Substitutions in a minibinder designed against the UPF0342 protein CSV79_05925

The target is the UPF0342 protein CSV79_05925 from an unclassified Sporosarcina, or possibly one domain of it. Its binding site is largely helical, with hydrophobic side chains set among polar and charged ones. The binder has 66 residues, forming two helices joined by a loop.

Target sequence: MNTMIIEDTIRERATELEKEIRLSKEYIQLKEAYQHINEDEMTKKLFDNFRKLQESLQKKQMANERPTEEEITKLQNLAKRIQENERISKLLEAEQRLGFVIDEINKIFMKPMGELYGDMK

Starting binder: SEIDKELEKIKSLLSRMFSRYAFLELFKKNDFLFPEEFYEEEGEKKNKFIEWVLKYVKEFIEKKNQ

Co-folded model of the target and the binder:
Amino acid sequence: MNTMIIEDTIRERATELEKEIRLSKEYIQLKEAYQHINEDEMTKKLFDNFRKLQESLQKKQMANERPTEEEITKLQNLAKRIQENERISKLLEAEQRLGFVIDEINKIFMKPMGELYGDMK
Amino acid sequence: SEIDKELEKIKSLLSRMFSRYAFLELFKKNDFLFPEEFYEEEGEKKNKFIEWVLKYVKEFIEKKNQ
Repeated sequence: MNTMIIEDTIRERATELEKEIRLSKEYIQLKEAYQHINEDEMTKKLFDNFRKLQESLQKKQMANERPTEEEITKLQNLAKRIQENERISKLLEAEQRLGFVIDEINKIFMKPMGELYGDMK
Repeated sequence: SEIDKELEKIKSLLSRMFSRYAFLELFKKNDFLFPEEFYEEEGEKKNKFIEWVLKYVKEFIEKKNQ
């Protein structure tokens, strides 16, 4: 009599997919790009400054407050510096490429459900 | 125009950075398997935020050019 063990072929195949994702060029390129950001203190600080400004502006939008002219000037300066930074550009490109892979995998996973429920739209 | 070019540069960066943070937030919530609903909701927030920011960037640039 089998004990109910949470092991099945679906779990096994999903684990094999995880291993293939780790070996993919998209994952490896993202991992390398992330490491390059963390190794450059100036780039890491630039990225961090942009994140903080974006969070501050999102809070002001939710509070129905105008951004200051200083905040807008800072945004323009940070945007220019980020766009010129090759390490950040490579990180963003790598994230997009892996995102496409994940989106494709999700479409494959959801295909059976889409076939059952797609005509109900 | 030069203003439209500047606005497009900022729009492009904001869109890429917002999508990055939305992606990272998905991992923090461990809700990765159903990203479509997450990204649809975040897409609306993204568009509203970007429109709000670009409004003031345009206002500032036009005022400075006066």

All structures and effects on binding described here are computational predictions, not measurements. Each variant is compared with the baseline, the best design up to that point. Substituted residues belong to the binder, and their contact partners to the target.

The first variant changes Leu14 to Phe, Phe32 to Ser and Phe49 to Asn. Leu14 touches Phe50, Phe32 touches Ile102, and Phe49 lies across Gln54, Leu57, Gln58 and Gln61. The result is a large predicted loss. No reliable binding pose emerges, perhaps because small polar residues cannot cover the surface that two rings did.

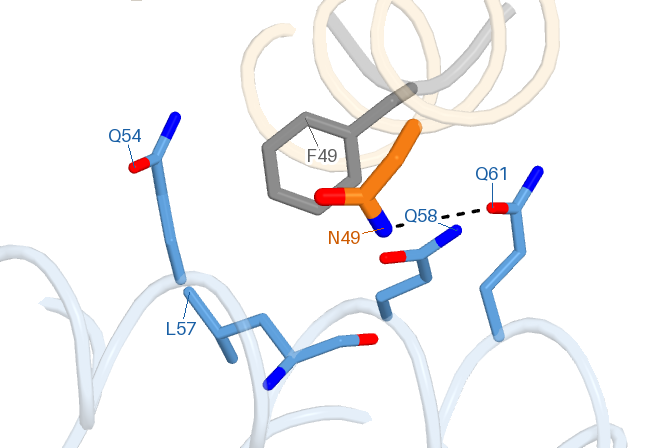
Phe49 to Asn beside target Gln54, Leu57, Gln58 and Gln61, with the old side chain gray, the new orange and the target blue. The close-ups each come from a single predicted structure, whose polar contacts are dashed; only those that persist from model to model count as bonds in the text.

Next come Lys9 to His, Phe49 to Ser and Val57 to Pro. Lys9 makes a backbone hydrogen bond to Gln83, Phe49 covers the patch around Leu57, and Val57 meets Ile72. This variant ranks far lower. Its placement is uncertain: a ring is again missing, and proline probably disrupts the second helix.

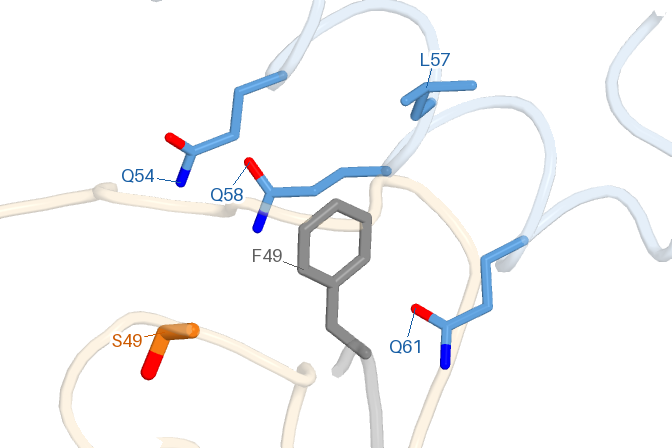
Phe49 to Ser, overlaid on the earlier pose, with target Gln54, Leu57, Gln58 and Gln61.

Phe23 to Gln, Phe32 to Tyr and Lys63 to Arg alter a residue without stable contacts, the partner of Ile102 and a salt bridge to Glu69, respectively. The set is predicted to be beneficial and becomes the baseline. Gln23 and Tyr32 make no lasting contact, and Arg63 sits near the like-charged Arg66. Binder Arg20 gains a hydrogen bond to Tyr34, but the contacts do not readily explain the gain.

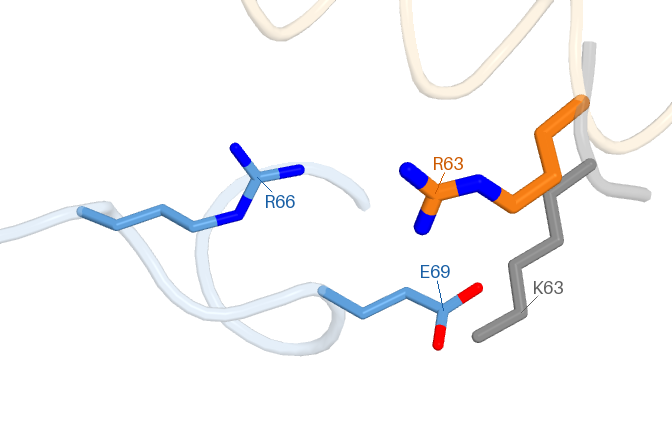
Lys63 to Arg with target Arg66 and Glu69.

Another variant combines Glu6 to Asp, Leu33 to Met and Val57 to His. Glu6 grazes Gln76, Leu33 has no regular partner, and Val57 touches Ile72. The predicted effect is negative. His57 keeps Ile72 and hydrogen-bonds to Gln76, but the binder shifts and its Leu13 loses Phe50 and Ile82, which may outweigh the new contacts.

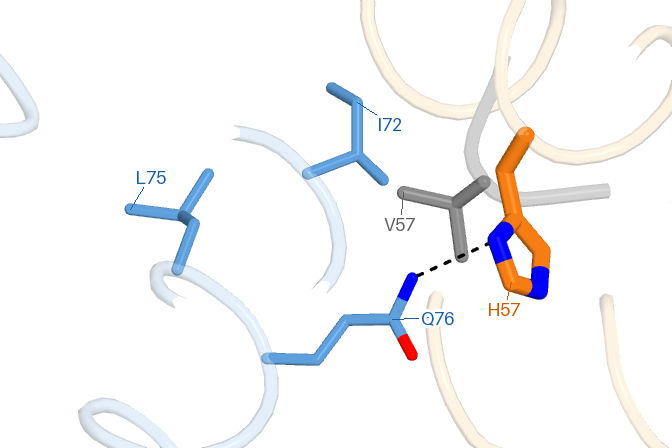
Val57 to His with target Ile72, Leu75 and Gln76.

Phe18 to Leu and Leu24 to Ala shrink residues that touch Gln58 and, faintly, Tyr34. The pair is predicted to be neutral and is not kept. Leu18 meets Gln54 instead and Ala24 is out of contact, suggesting that neither original side chain is essential here.

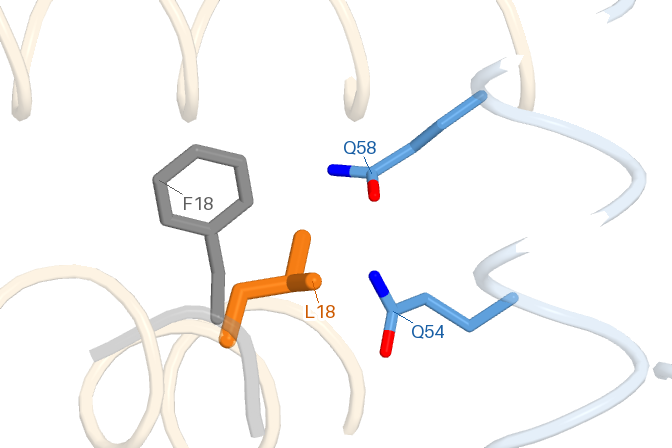
Phe18 to Leu with target Gln54 and Gln58.

Arg16 to Gln and Met17 to Trp affect a contact with Gln96 and a residue nestled among Phe47, Phe50 and Leu92. They are predicted to impair binding. Gln16 retains Gln96, while Trp17 leaves Leu92 for Arg51 and Gln54, and binder Leu14 loses Phe50. Tryptophan may be too bulky for this hydrophobic patch.

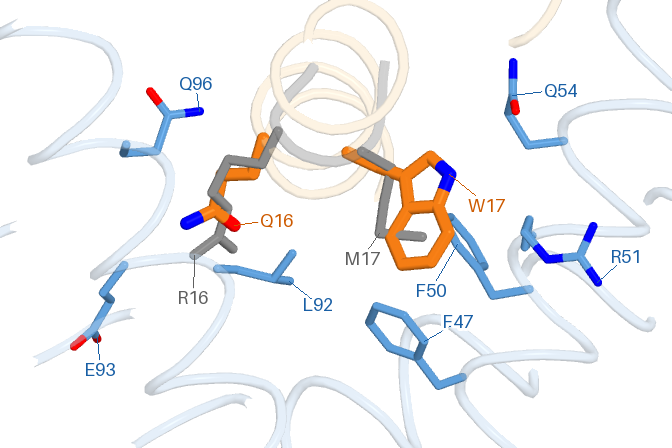
Met17 to Trp and Arg16 to Gln, with target residues including Phe47, Phe50, Leu92 and Gln96.

Met17 to Asp alters the same position, together with Trp52 to Gln, whose ring spans Leu57, Lys60, Gln61 and Pro67. The predicted loss is large. The complex has no dependable pose, plausibly because a charge faces hydrophobic residues while a broad aromatic contact disappears.

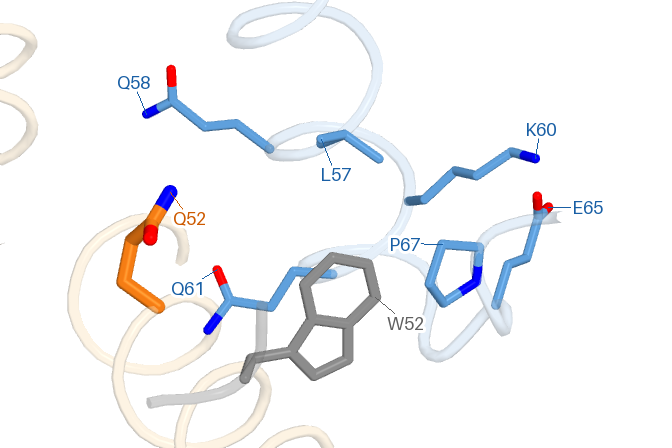
Trp52 to Gln, overlaid on the earlier pose, with target residues including Leu57, Lys60, Gln61 and Pro67.

Lys9 to Leu and Leu13 to Val replace residues that contact, respectively, Gln83 and the trio Phe50, Ala79 and Ile82. This variant ranks higher and is carried forward. Leu9 rests against Lys80 and Gln83, Val13 keeps all three partners, and binder Ile10 and Met17 gain Leu75 and Ile82. The first helix seems to seat more closely.

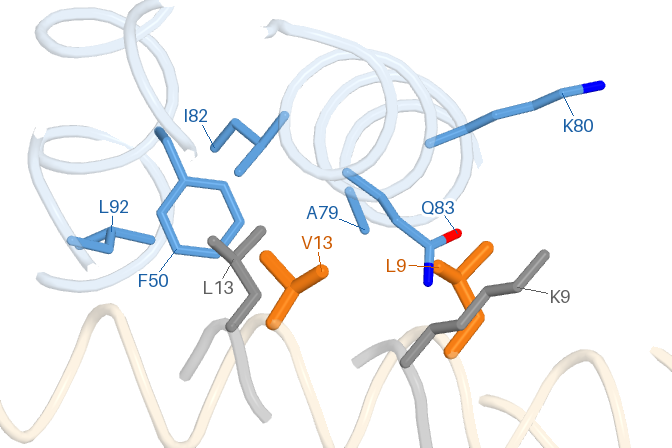
Leu13 to Val and Lys9 to Leu, with target residues including Phe50, Ala79, Lys80, Ile82 and Gln83.

Phe18 to Leu now joins Asp31 to Pro and Phe60 to Lys. Phe18 brushes Gln54 and Gln58, Asp31 has no fixed partner, and Phe60 covers Glu69 and Ile72. The combination is predicted to be deleterious. Lys60 keeps both partners, adds Thr73 and hydrogen-bonds to Gln76, but binder Ile10 loses Leu75 and binder Tyr21 loses hydrogen bonds to the target backbone. These distant losses may be the cost.

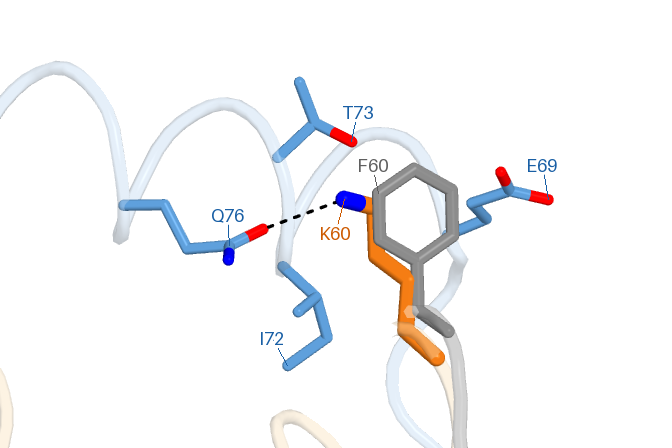
Phe60 to Lys with target Glu69, Ile72, Thr73 and Gln76.

Met17 to Phe, Ala22 to Ile and Pro35 to Leu follow. Met17 touches Phe47, Phe50 and Ile82, Ala22 has no steady partner, and Pro35 just reaches Asn106. The variant is predicted to improve binding and becomes the baseline. Phe17 adds Ile88 and Leu92, Leu35 lies against Asp103 and Lys107, and Ile22 remains unengaged. A better-filled hydrophobic patch and added contact beside the loop could both contribute.

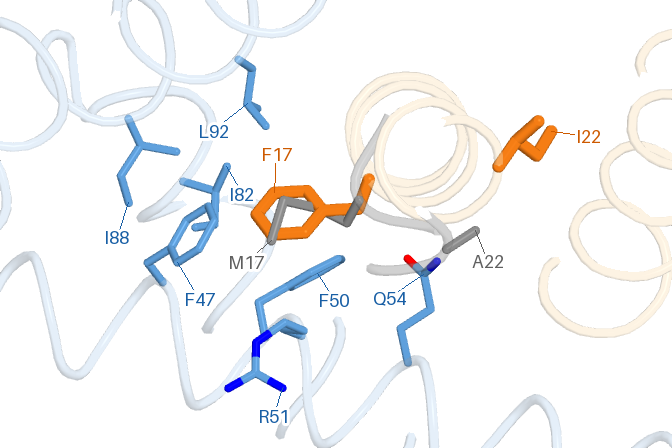
Met17 to Phe and Ala22 to Ile, with target residues including Phe47, Phe50, Ile82, Ile88 and Leu92.

Phe18 to Leu is then paired with Leu33 to Glu. In this baseline, Phe18 touches Gln58 and the loop residue Leu33 touches Met110 and Met113. The predicted effect is strongly negative. Leu18 moves to Gln54, Glu33 loses both methionines, and binder Tyr32 and Phe34 lose Asp103 and Lys121. Since Leu18 was tolerated in an earlier pair, the charge in the loop is the likelier cause.

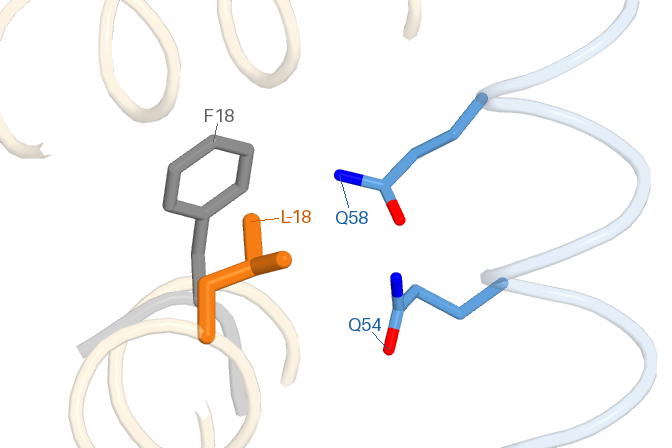
Phe18 to Leu with target Gln54 and Gln58.

Leu33 to Glu also appears with Tyr56 to Phe and Ile61 to Leu. Tyr56 rests on Arg66 and Pro67, and Ile61 skims Gln76. This variant ranks much lower. Phe56 and Leu61 preserve those contacts, whereas Glu33 keeps only Met110, again implicating the loop.

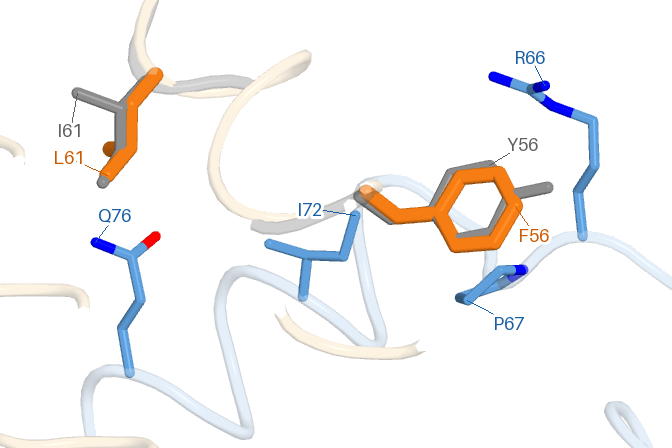
Tyr56 to Phe and Ile61 to Leu, with target Arg66, Pro67, Ile72 and Gln76.

Ser12 to Lys, at a position in slight contact with Gln83, accompanies Leu33 to Glu, opposite the methionines. A large predicted loss follows. Lys12 engages Gln83, but Glu33 lacks Met113 and both its loop neighbors lose contacts. A carboxylate is probably a poor match for this nonpolar surface.

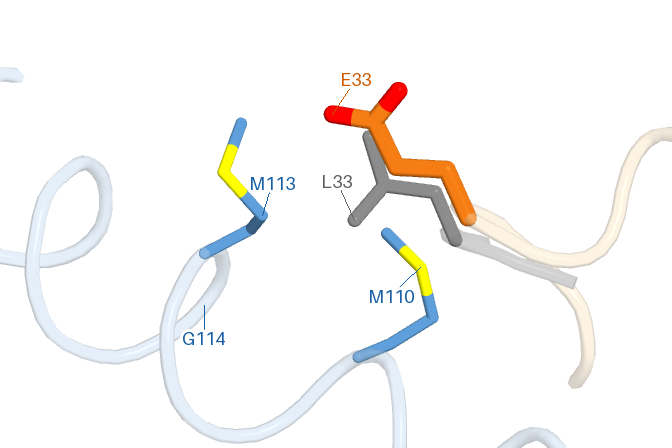
Leu33 to Glu with target Met110, Met113 and Gly114.

Phe18 to Leu, Leu33 to Glu and Phe60 to Lys are combined, with Phe60 now touching Gln76 as well as Glu69 and Ile72. The set is predicted to be strongly deleterious. Lys60 again hydrogen-bonds to Gln76, which apparently cannot offset Glu33 leaving both methionines.

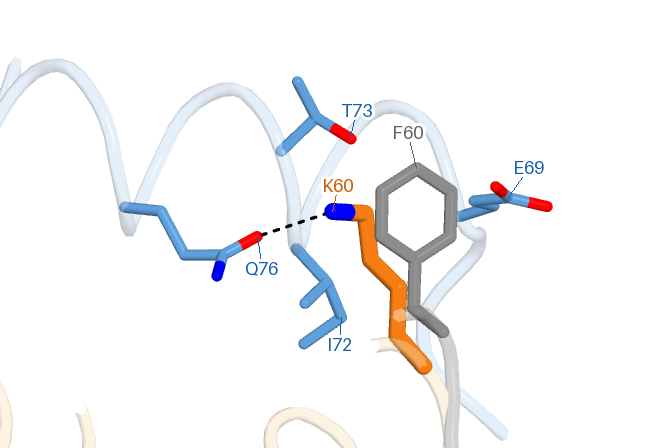
Phe60 to Lys with target Glu69, Ile72, Thr73 and Gln76.

Leu33 to Glu and Tyr56 to Phe, facing the methionines and the Arg66–Pro67 loop, are tested as a pair. They are predicted to impair binding severely. Phe56 keeps its partners, while Glu33 holds only Met110. Although never tested alone, Glu33 is common to five large losses and is their simplest explanation.

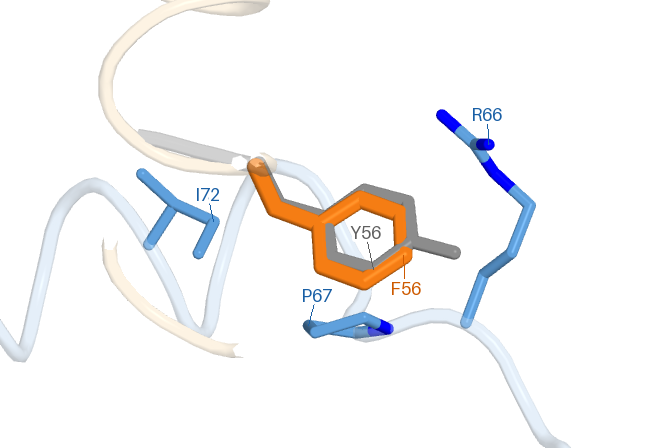
Tyr56 to Phe with target Arg66, Pro67 and Ile72.

Asp31 to Pro and Ile61 to Leu change a residue now salt-bridged to Lys121 and one at the edge of Gln76. The variant ranks far lower. Leu61 behaves like Ile61, but the salt bridge vanishes, the pose moves, and binder Tyr32 loses Asp103 and Asn106. Proline may distort the loop as well as remove its charge.

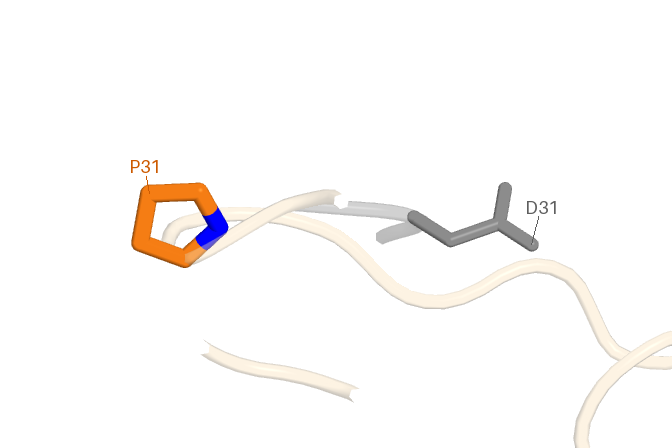
Asp31 to Pro, with the old binder overlaid on the new pose and no target residue near enough to draw.

Gln23 to Glu and Leu35 to Phe both involve Asp103: Gln23 now hydrogen-bonds to it and touches Gly99, while Leu35 contacts it and Lys107. The outcome is a predicted loss. Glu23 places a negative charge near Asp103, and Phe35 retains only Lys107. Repulsion and a poorer fit may both contribute.

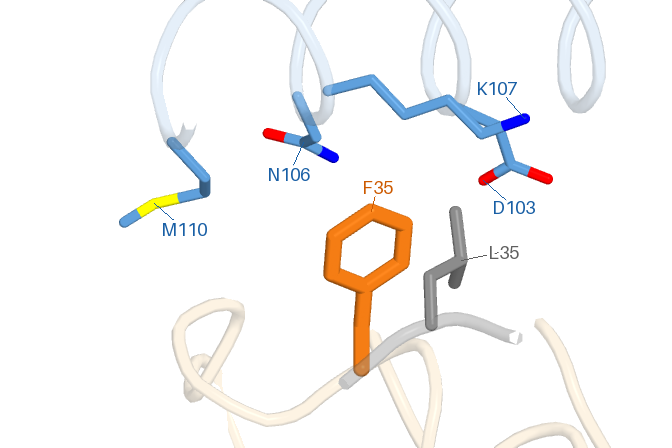
Leu35 to Phe with target Asp103, Asn106, Lys107 and Met110.

Ser12 to Lys, Arg16 to Lys and Phe34 to Asn are made together. Ser12 grazes Gln83, Arg16 hydrogen-bonds to Ser89 and touches Leu92, and Phe34 meets Lys121. The predicted effect is negligible, and the baseline stands. Of these contacts only that with Leu92 survives, so the others appear dispensable.

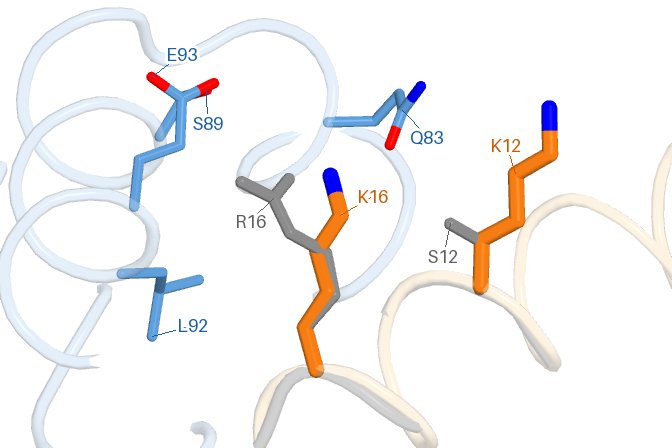
Arg16 to Lys and Ser12 to Lys, with target Gln83, Ser89, Leu92 and Glu93.

Glu6 to Arg, Tyr21 to Glu and Lys48 to His replace a hydrogen-bond partner of Gln76 and residues lightly touching Gln58 and Gln61. The predicted loss is large. Arg6 still bonds to Gln76, His48 still grazes Gln61, and Glu21 is out of contact. The binder shifts, its Leu9 and Arg20 losing Ala79 and Phe47, but the contacts do not single out a cause.

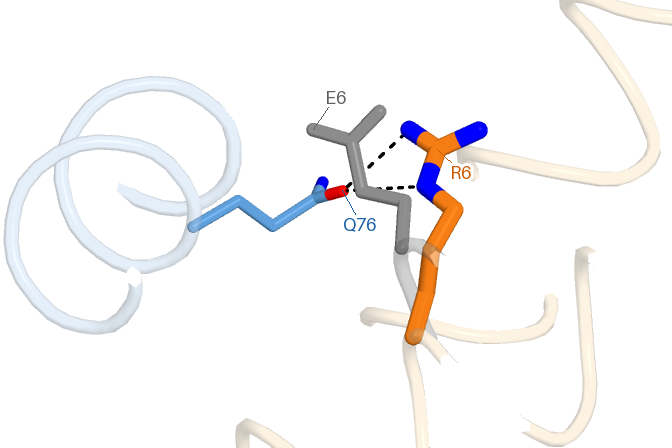
Glu6 to Arg with target Gln76.

The best design carries Leu9, Val13, Phe17, Ile22, Gln23, Tyr32, Leu35 and Arg63. It ranks far higher than the starting binder, and its interface is predicted with confidence.

Final binder: SEIDKELELIKSVLSRFFSRYIQLELFKKNDYLFLEEFYEEEGEKKNKFIEWVLKYVKEFIERKNQ

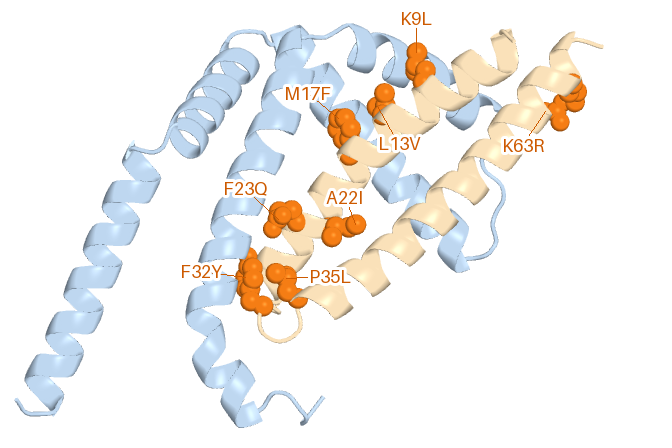
The final complex, with the target pale blue, the binder pale orange and side chains that differ from the start as orange spheres.

For this target, the predictions favor hydrophobic residues along the binder's first helix: Leu9 against Ala79, Lys80 and Gln83, and Val13 and Phe17 in the patch around Phe50 and Ile82. On the second helix, they favor keeping the rings of Phe49 and Trp52 over target Leu57 and Gln61, and Phe60 over Ile72. In and near the loop, they favor Leu33 against Met110 and Met113, Asp31 opposite Lys121, and uncharged Gln23 and Leu35 beside Asp103. Binder positions 12, 16, 18, 24 and 34 appear more tolerant. Because every variant combines substitutions, individual roles remain inferences, but the predictions argue against acidic residues at binder positions 17, 23 and 33, tryptophan at 17, proline at 31 or 57, and polar replacements for the rings at 49 and 52.